The target is UPF0235 protein DRI61_01415, from Chloroflexota.

Target sequence, possibly one domain of the protein: MKKIKFHITKAERGAAFTVVVIPRAKRNEIVGRYGDAIKVKIAAPPEKGKANKELISFLSEKLGVEKSRLEIVAGATSRSKVVSVIGMSPQEVEERLLS

Starting nanobody, numbered sequentially like the target: QVQLVESGGGLVQAGGSLRLSCAASGFTISRAVFYWYRQAPGKEREWVAAIIVRLGMIEYADSVKGRFTISRDNAKNTVYLQMNSLKPEDTAVYYCYVIVDHEYWGQGTQVTVSA

The predicted pose of the binder on its target:
Amino acid sequence: MKKIKFHITKAERGAAFTVVVIPRAKRNEIVGRYGDAIKVKIAAPPEKGKANKELISFLSEKLGVEKSRLEIVAGATSRSKVVSVIGMSPQEVEERLLS
Amino acid sequence: QVQLVESGGGLVQAGGSLRLSCAASGFTISRAVFYWYRQAPGKEREWVAAIIVRLGMIEYADSVKGRFTISRDNAKNTVYLQMNSLKPEDTAVYYCYVIVDHEYWGQGTQVTVSA
Repeated sequence: MKKIKFHITKAERGAAFTVVVIPRAKRNEIVGRYGDAIKVKIAAPPEKGKANKELISFLSEKLGVEKSRLEIVAGATSRSKVVSVIGMSPQEVEERLLS
Repeated sequence: QVQLVESGGGLVQAGGSLRLSCAASGFTISRAVFYWYRQAPGKEREWVAAIIVRLGMIEYADSVKGRFTISRDNAKNTVYLQMNSLKPEDTAVYYCYVIVDHEYWGQGTQVTVSA
């Protein structure tokens, strides 16, 4: 099962997707699909929300959206995190993160 | 400490309905993302539906859109899957899966749809 899962409709289109985070990496990197999630290496330690902050910065750059459009909606203390993005479809997320 | 208890499975004739429940304890569902998955014998586990409870965001697999409805009752700390117009192809063990602080799986409940 290798699909980006969420799509919402507001004034702007949005998506939600699961990431599995590997912290303490040498560089930020999209590793690829991992089940129904995207595996991501993050160049930050997991403590004190540092990896979460770096994850949001990295996704902001990869998706081409401002950080304010991204939120970790669940799994803040877990390697498996759910991230929402406003203004981007699930298909666009998949294209930018996995192609 | 965290527990997910699925219930509501059973044997039903094609065209019938069942409502699955996933009762949660050890966390408040308002801060969680819930998923329903299913697995038929000899097949890979398949995503069915999801809800981001805080945001009310809901999504379904194409194979169940229009037939299945995910919902929640925050007071009962429970998530539901209403399954209508059931087909033999819906036969599977249905699992509740949640991400809150960590990820957790329920034990599964069997749904069998006879022709």

All structures and outcomes here are computed predictions, and none has been measured.

Are V33M and R54H together beneficial, detrimental or neutral?

Prediction: Highly detrimental. In the starting nanobody, Val33 in CDR1 packs against the target's Ala74 and Val82, while Arg54 in CDR2 forms a salt bridge with the target's Glu71. The new design has no reliable binding pose. Methionine may be too long for its place, and histidine is shorter than arginine and usually uncharged, but the two effects cannot be separated. The starting design remains the running best.

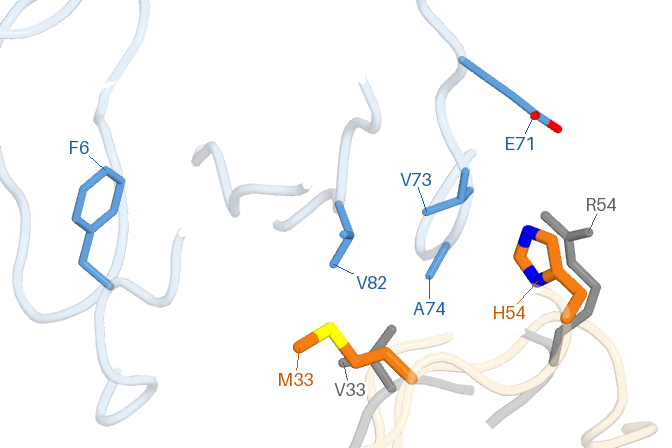
V33M and R54H near the target's Glu71, Ala74 and Val82, with old side chains in gray, new ones in orange and target residues in blue. Throughout, dashed lines are the polar contacts of just the one model drawn; the text follows the consensus of the predictions, so the two can differ.

Would Y35M with L55I make the nanobody bind any differently from the running best?

Prediction: Yes, more weakly. Tyr35 in CDR1 hydrogen-bonds to the target's Thr18, and Leu55 in CDR2 only grazes the target's Val73. With both changed, the nanobody cannot be placed with confidence. Methionine lacks tyrosine's hydroxyl, which makes Y35M the likelier cause, although neither change is tested alone.

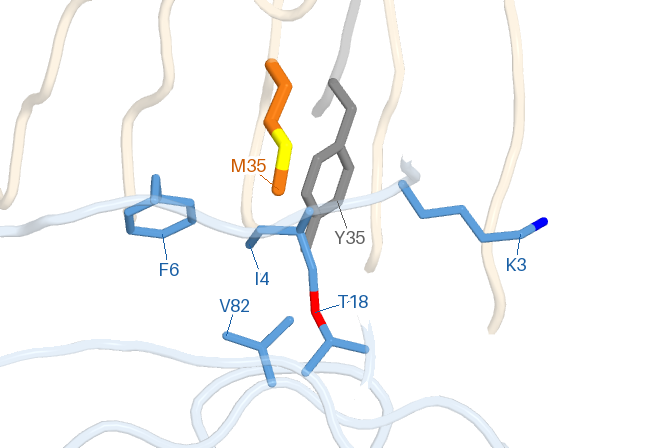
Y35M near the target's Phe6, Thr18 and Val82.

Does binding survive E59R intact?

Prediction: No, it weakens. Glu59 in CDR2 lies against the target's Lys5 and Phe6, whereas the arginine design finds no dependable pose. Swapping a negative charge for a positive one beside a lysine could be unfavorable, even though there is no salt bridge to break.

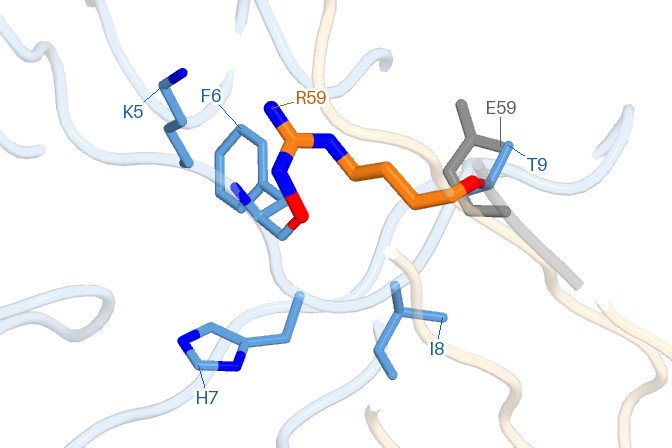
E59R near the target's Lys5, Phe6 and His7.

Which label fits A50W: beneficial, detrimental or neutral?

Prediction: Highly beneficial. Ala50 in CDR2 touches the target's Phe6, while Trp50 packs against Ala16, Phe17 and Val82 on the target's strands. Its broad ring probably buries nonpolar surface that a methyl group cannot reach.

The rest of the interface shifts too. The nanobody's Ile52 stops packing on the target's Phe6 and Val73, and its Met57 leaves the target's Ile8, while Asp101 in CDR3 gains a backbone-to-backbone hydrogen bond with the target's Thr77. This design becomes the running best, so Trp50 is carried forward.

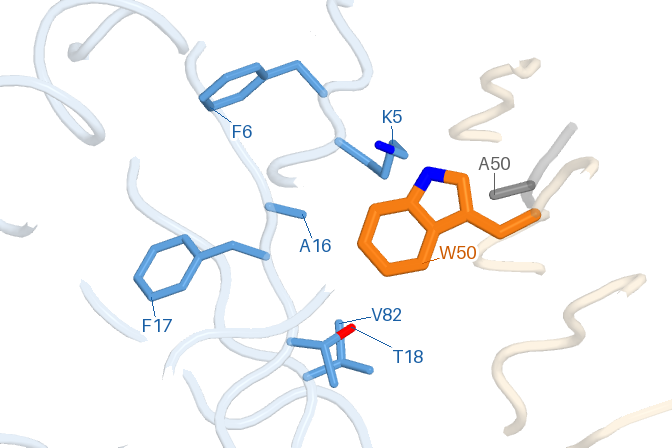
A50W near the target's Phe6, Ala16, Phe17 and Val82.

Would L55F with E59W alter how strongly the nanobody binds?

Prediction: Yes, it binds much more weakly. Locally, both changes add contact. Leu55 only brushes the target's Val73 and Ser84, whereas Phe55 packs against Val73. Glu59, which has no stable partner in the running best, becomes a tryptophan lying against the target's Ala15, Ala16 and Pro90.

CDR3, however, loses the backbone-to-backbone hydrogen bonds from Asp101 to the target's Thr77 and Ser78, and the bond from Glu103 to the target's Ser80. The added bulk may shift the nanobody enough to loosen that loop.

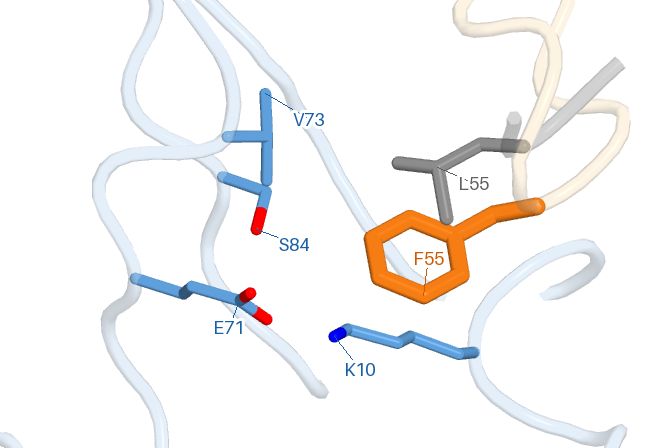
L55F near the target's Glu71, Val73 and Ser84.

Does binding come through E59W alone intact?

Prediction: No, it weakens sharply. Glu59 has no lasting contact to lose, yet the tryptophan design has no trustworthy pose. E59W is therefore enough to do severe harm, and could account for the previous result without any fault in Phe55. Both arginine and tryptophan add size and remove a negative charge here, and either effect might matter.

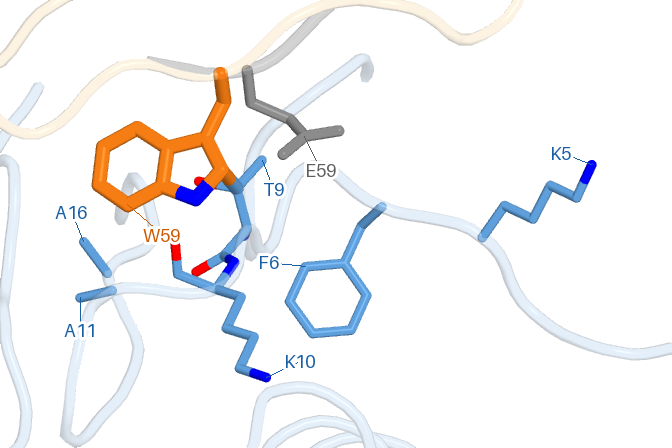
E59W near the target's Lys10, Ala11 and Ala16.

Is G56K best called beneficial, detrimental or neutral?

Prediction: Neutral. Neither Gly56 in CDR2 nor the lysine replacing it keeps any contact with the target. The long, charged side chain probably stays in solvent, where it makes little difference. The running best keeps its glycine.

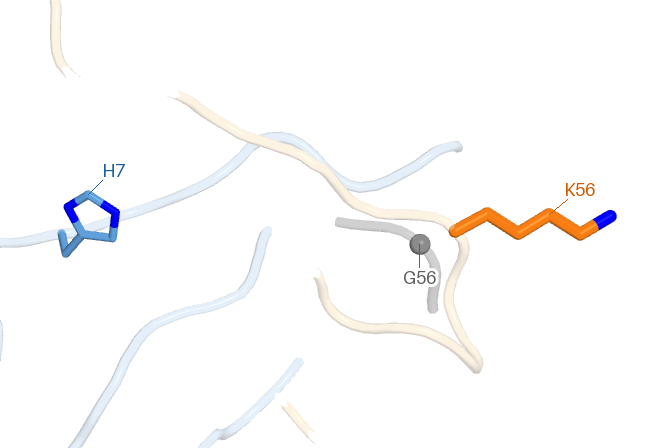
G56K, shown with the target's His7.

Would D101S leave the nanobody binding any differently?

Prediction: Yes, more weakly. Like Asp101, Ser101 in CDR3 makes backbone hydrogen bonds with the target's Thr77 and Ser78. The only contact lost is elsewhere, between the nanobody's Trp50 and the target's Phe17, so the local contacts do not explain the decline.

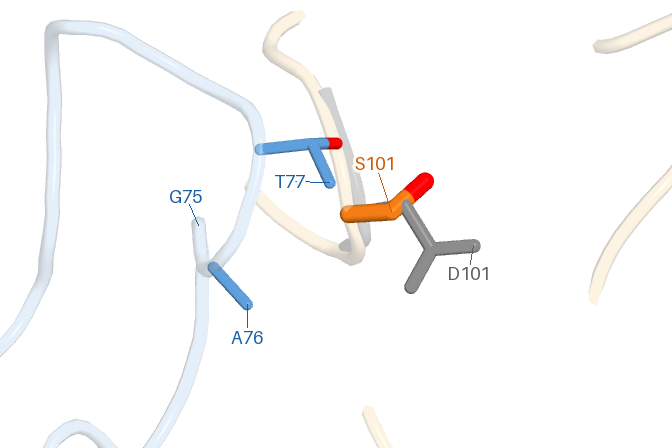
D101S near the target's Gly75, Ala76 and Thr77.

Is binding preserved after V33I?

Prediction: No, it weakens greatly. Val33 sits against the target's Ala74 and Val82, and isoleucine, only one carbon larger, leaves the design without a convincing pose. This suggests a tight fit with no spare room, which would also be consistent with the earlier design containing Met33.

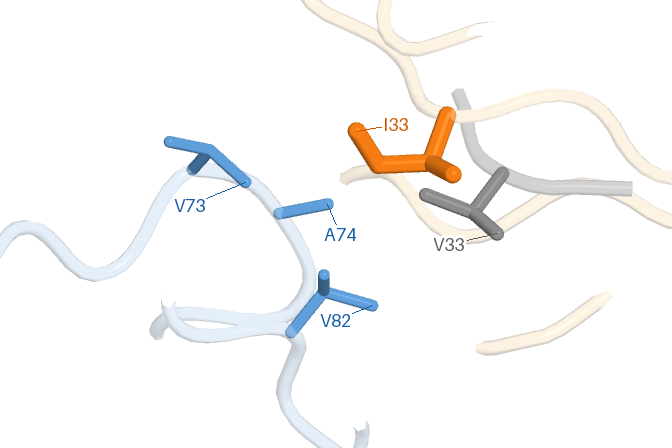
V33I near the target's Val73, Ala74 and Val82.

Taken together, are D101L and H102G beneficial, detrimental or neutral?

Prediction: Neutral. Leu101 keeps the aspartate's backbone hydrogen bonds with the target's Thr77 and Ser78 and adds one with Ala76. Its neighbor in CDR3, His102, packs on Thr77 and hydrogen-bonds to that residue's backbone, but Gly102 only skims Thr77 and Ser78. The nanobody's Glu103 also gains a hydrogen bond to Ser78.

Gains and losses may cancel. Main-chain bonds need no particular side chain, which may be why leucine can serve at 101, at least beside glycine. Neither change is kept.

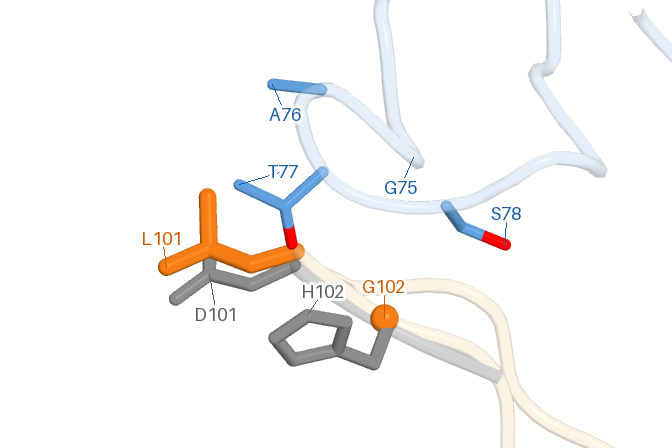
D101L and H102G near the target's Ala76, Thr77 and Ser78.

Would D101M with E103K bind any differently from the running best?

Prediction: Yes, far more weakly. In the running best, Asp101 bonds through its backbone to the target's Thr77 and Ser78, and Glu103 hydrogen-bonds to the target's Ser80. No reliable pose emerges once both are replaced. The pair removes two negative charges from CDR3 and adds a positive one, which may suit a target stretch containing Arg79 and Lys81 poorly. Neither change can be singled out.

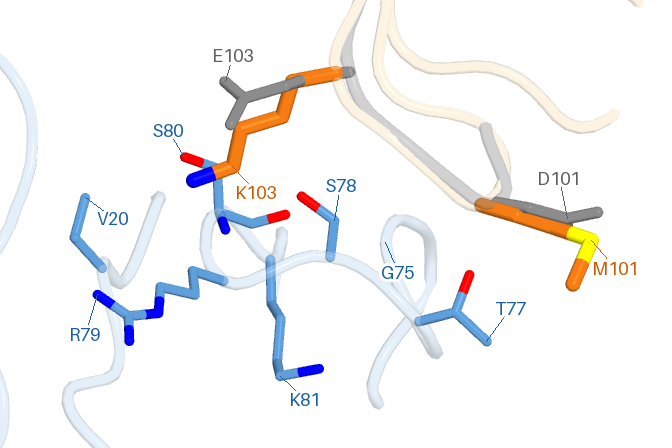
D101M and E103K, laid onto the earlier design's pose, near the target's Thr77, Arg79, Ser80 and Lys81.

Does binding survive R54Y intact?

Prediction: No, it weakens a great deal. Tyr54 trades the arginine's salt bridge with the target's Glu71 for a hydrogen bond to it, and packs against both Glu71 and Val73. The nanobody's Arg31 even takes up a salt bridge with Glu71. These contacts apparently do not replace a long, positive side chain at 54, a reading that also fits the earlier design containing His54.

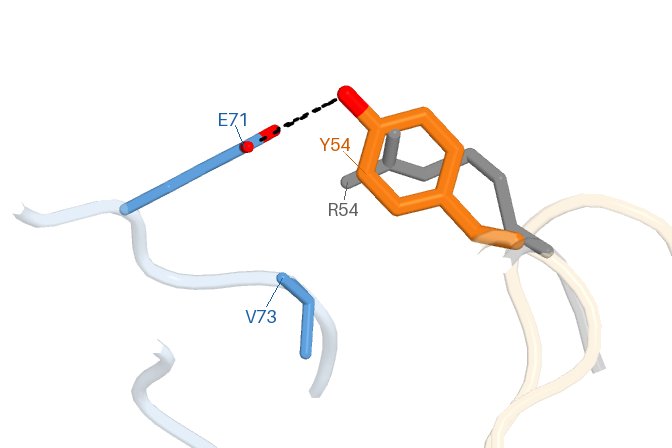
R54Y near the target's Glu71 and Val73.

Which describes G56N: beneficial, detrimental or neutral?

Prediction: Neutral. Asn56, like the glycine before it, has no stable partner on the target. With lysine also tolerated, this CDR2 position appears to lie outside the interface. The running best stays as it is.

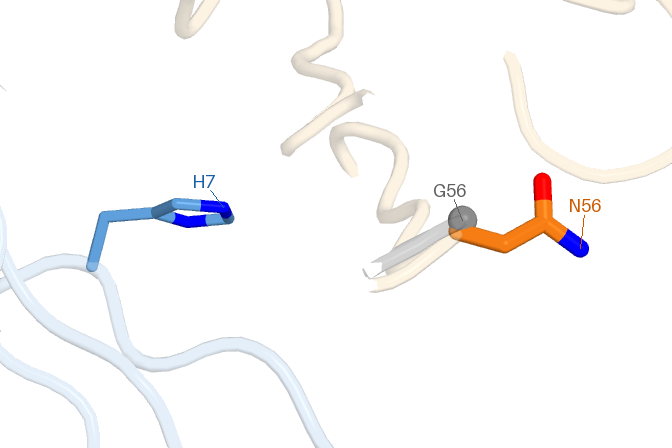
G56N, shown with the target's His7.

Would I52W with H102T make any difference to binding?

Prediction: Yes, it becomes much weaker. Ile52 in CDR2 lightly touches the target's Ala16, Val73 and Val82, while His102 packs on and hydrogen-bonds to the target's Thr77. The new design cannot be confidently positioned. His102 has already been replaced without net harm in another pair, so crowding by Trp52 is the more plausible cause, though it is not isolated.

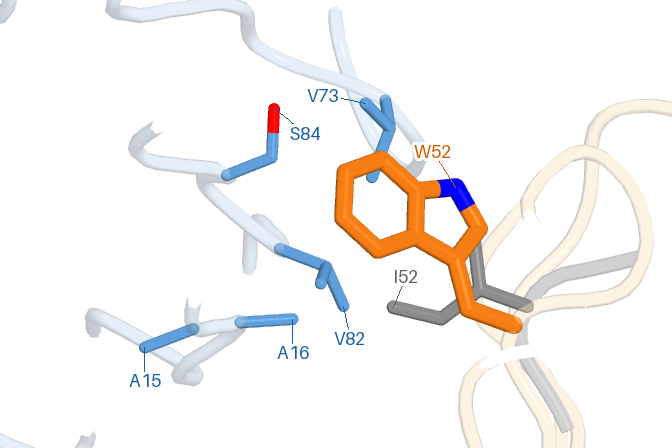
I52W near the target's Ala16, Val73 and Val82.

Does binding come through H102D intact?

Prediction: Yes, and it improves. His102's packing and hydrogen bond with the target's Thr77 give way to Asp102 packing against Ser78. The nanobody's Asp101 gains a backbone-to-backbone bond with the target's Ala76, and its Glu103 gains a hydrogen bond to Ser78.

Those two bonds also appear in the neutral D101L and H102G design, so they may not be the whole explanation. Extra negative charge could suit a target stretch bearing Arg79 and Lys81, although no salt bridge forms. Asp102 joins Trp50 in the new running best.

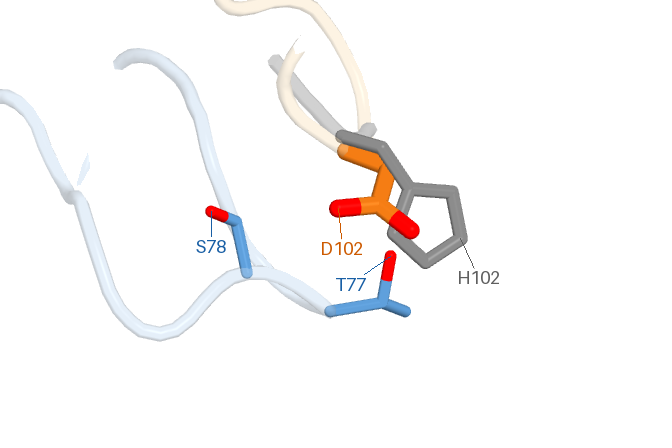
H102D near the target's Thr77 and Ser78.

Are I52F and I99F together beneficial, detrimental or neutral?

Prediction: Highly detrimental. Ile52 makes only glancing contact with the target's Ala16, Val73 and Val82, and Ile99 in CDR3 packs against the target's Ala74 and Ser80. With phenylalanine at both, there is no dependable pose. Either rigid ring might overfill its space. This is the second design with an aromatic residue at 52 to fare badly, but each carries another change.

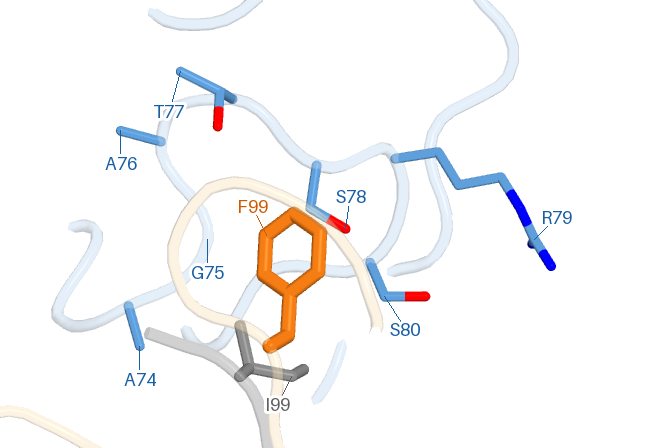
I99F, laid onto the earlier design's pose, near the target's Ala74, Gly75 and Ser80.

Would L55F with M57I leave the nanobody binding any differently from the running best?

Prediction: Yes, more strongly. In CDR2, Leu55's faint contact with the target's Val73 and Ser84 gives way to Phe55 packing against Val73. Met57 rests on the target's Ala16, whereas Ile57 has no lasting contact. The ring's fuller cover of a nonpolar side chain is a plausible source of the gain, but neither change is tested alone. Both are kept.

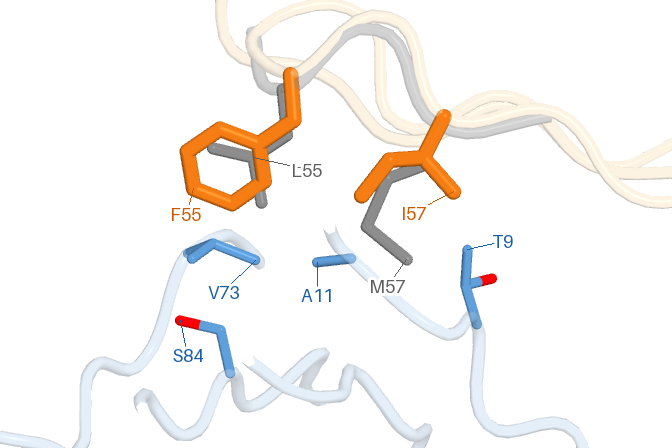
M57I and L55F, with the old binder laid onto the new pose, near the target's Thr9, Ala11, Val73 and Ser84.

This design is the best overall. It carries A50W, L55F, M57I and H102D, has a confidently modelled interface, and is predicted to bind far better than the starting nanobody.

Final sequence: QVQLVESGGGLVQAGGSLRLSCAASGFTISRAVFYWYRQAPGKEREWVAWIIVRFGIIEYADSVKGRFTISRDNAKNTVYLQMNSLKPEDTAVYYCYVIVDDEYWGQGTQVTVSA

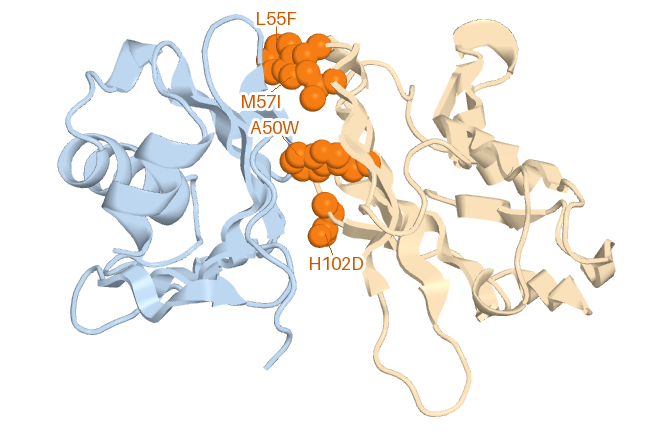
The final complex, with the target in pale blue, the binder in pale orange and the side chains that differ from the start as orange spheres.

What does this target want from a binder?

On the target's strands, the predictions favor nonpolar side chains of well-matched size. Tryptophan at nanobody position 50, the largest gain from a single change, covers the target's Ala16 and Val82. A compact valine at 33 fits against Ala74 and Val82, isoleucine at 99 meets Ala74 and Ser80, and phenylalanine at 55, gained together with Ile57, lies on Val73.

Among polar contacts, they favor the nanobody's Arg54 paired with the target's Glu71. The best design also keeps Tyr35 hydrogen-bonded to the target's Thr18, and the untested framework residue Tyr37 to the target's Asp36. In CDR3, the backbone of Val100 and Asp101 bonds to the target's loop from Gly75 to Ser78, and acidic side chains at 101 to 103 fare best, with Asp102 against Ser78 and Glu103 bonded to Ser78 and Ser80.

The predictions weigh against enlarging Val33, replacing Arg54, and putting arginine or tryptophan at 59 or serine at 101. With less certainty, because the changes come in pairs, they also disfavor aromatic rings at 52 or 99, losing Tyr35, and lysine at 103. Position 56 tolerates both substitutions tried, with no predicted gain.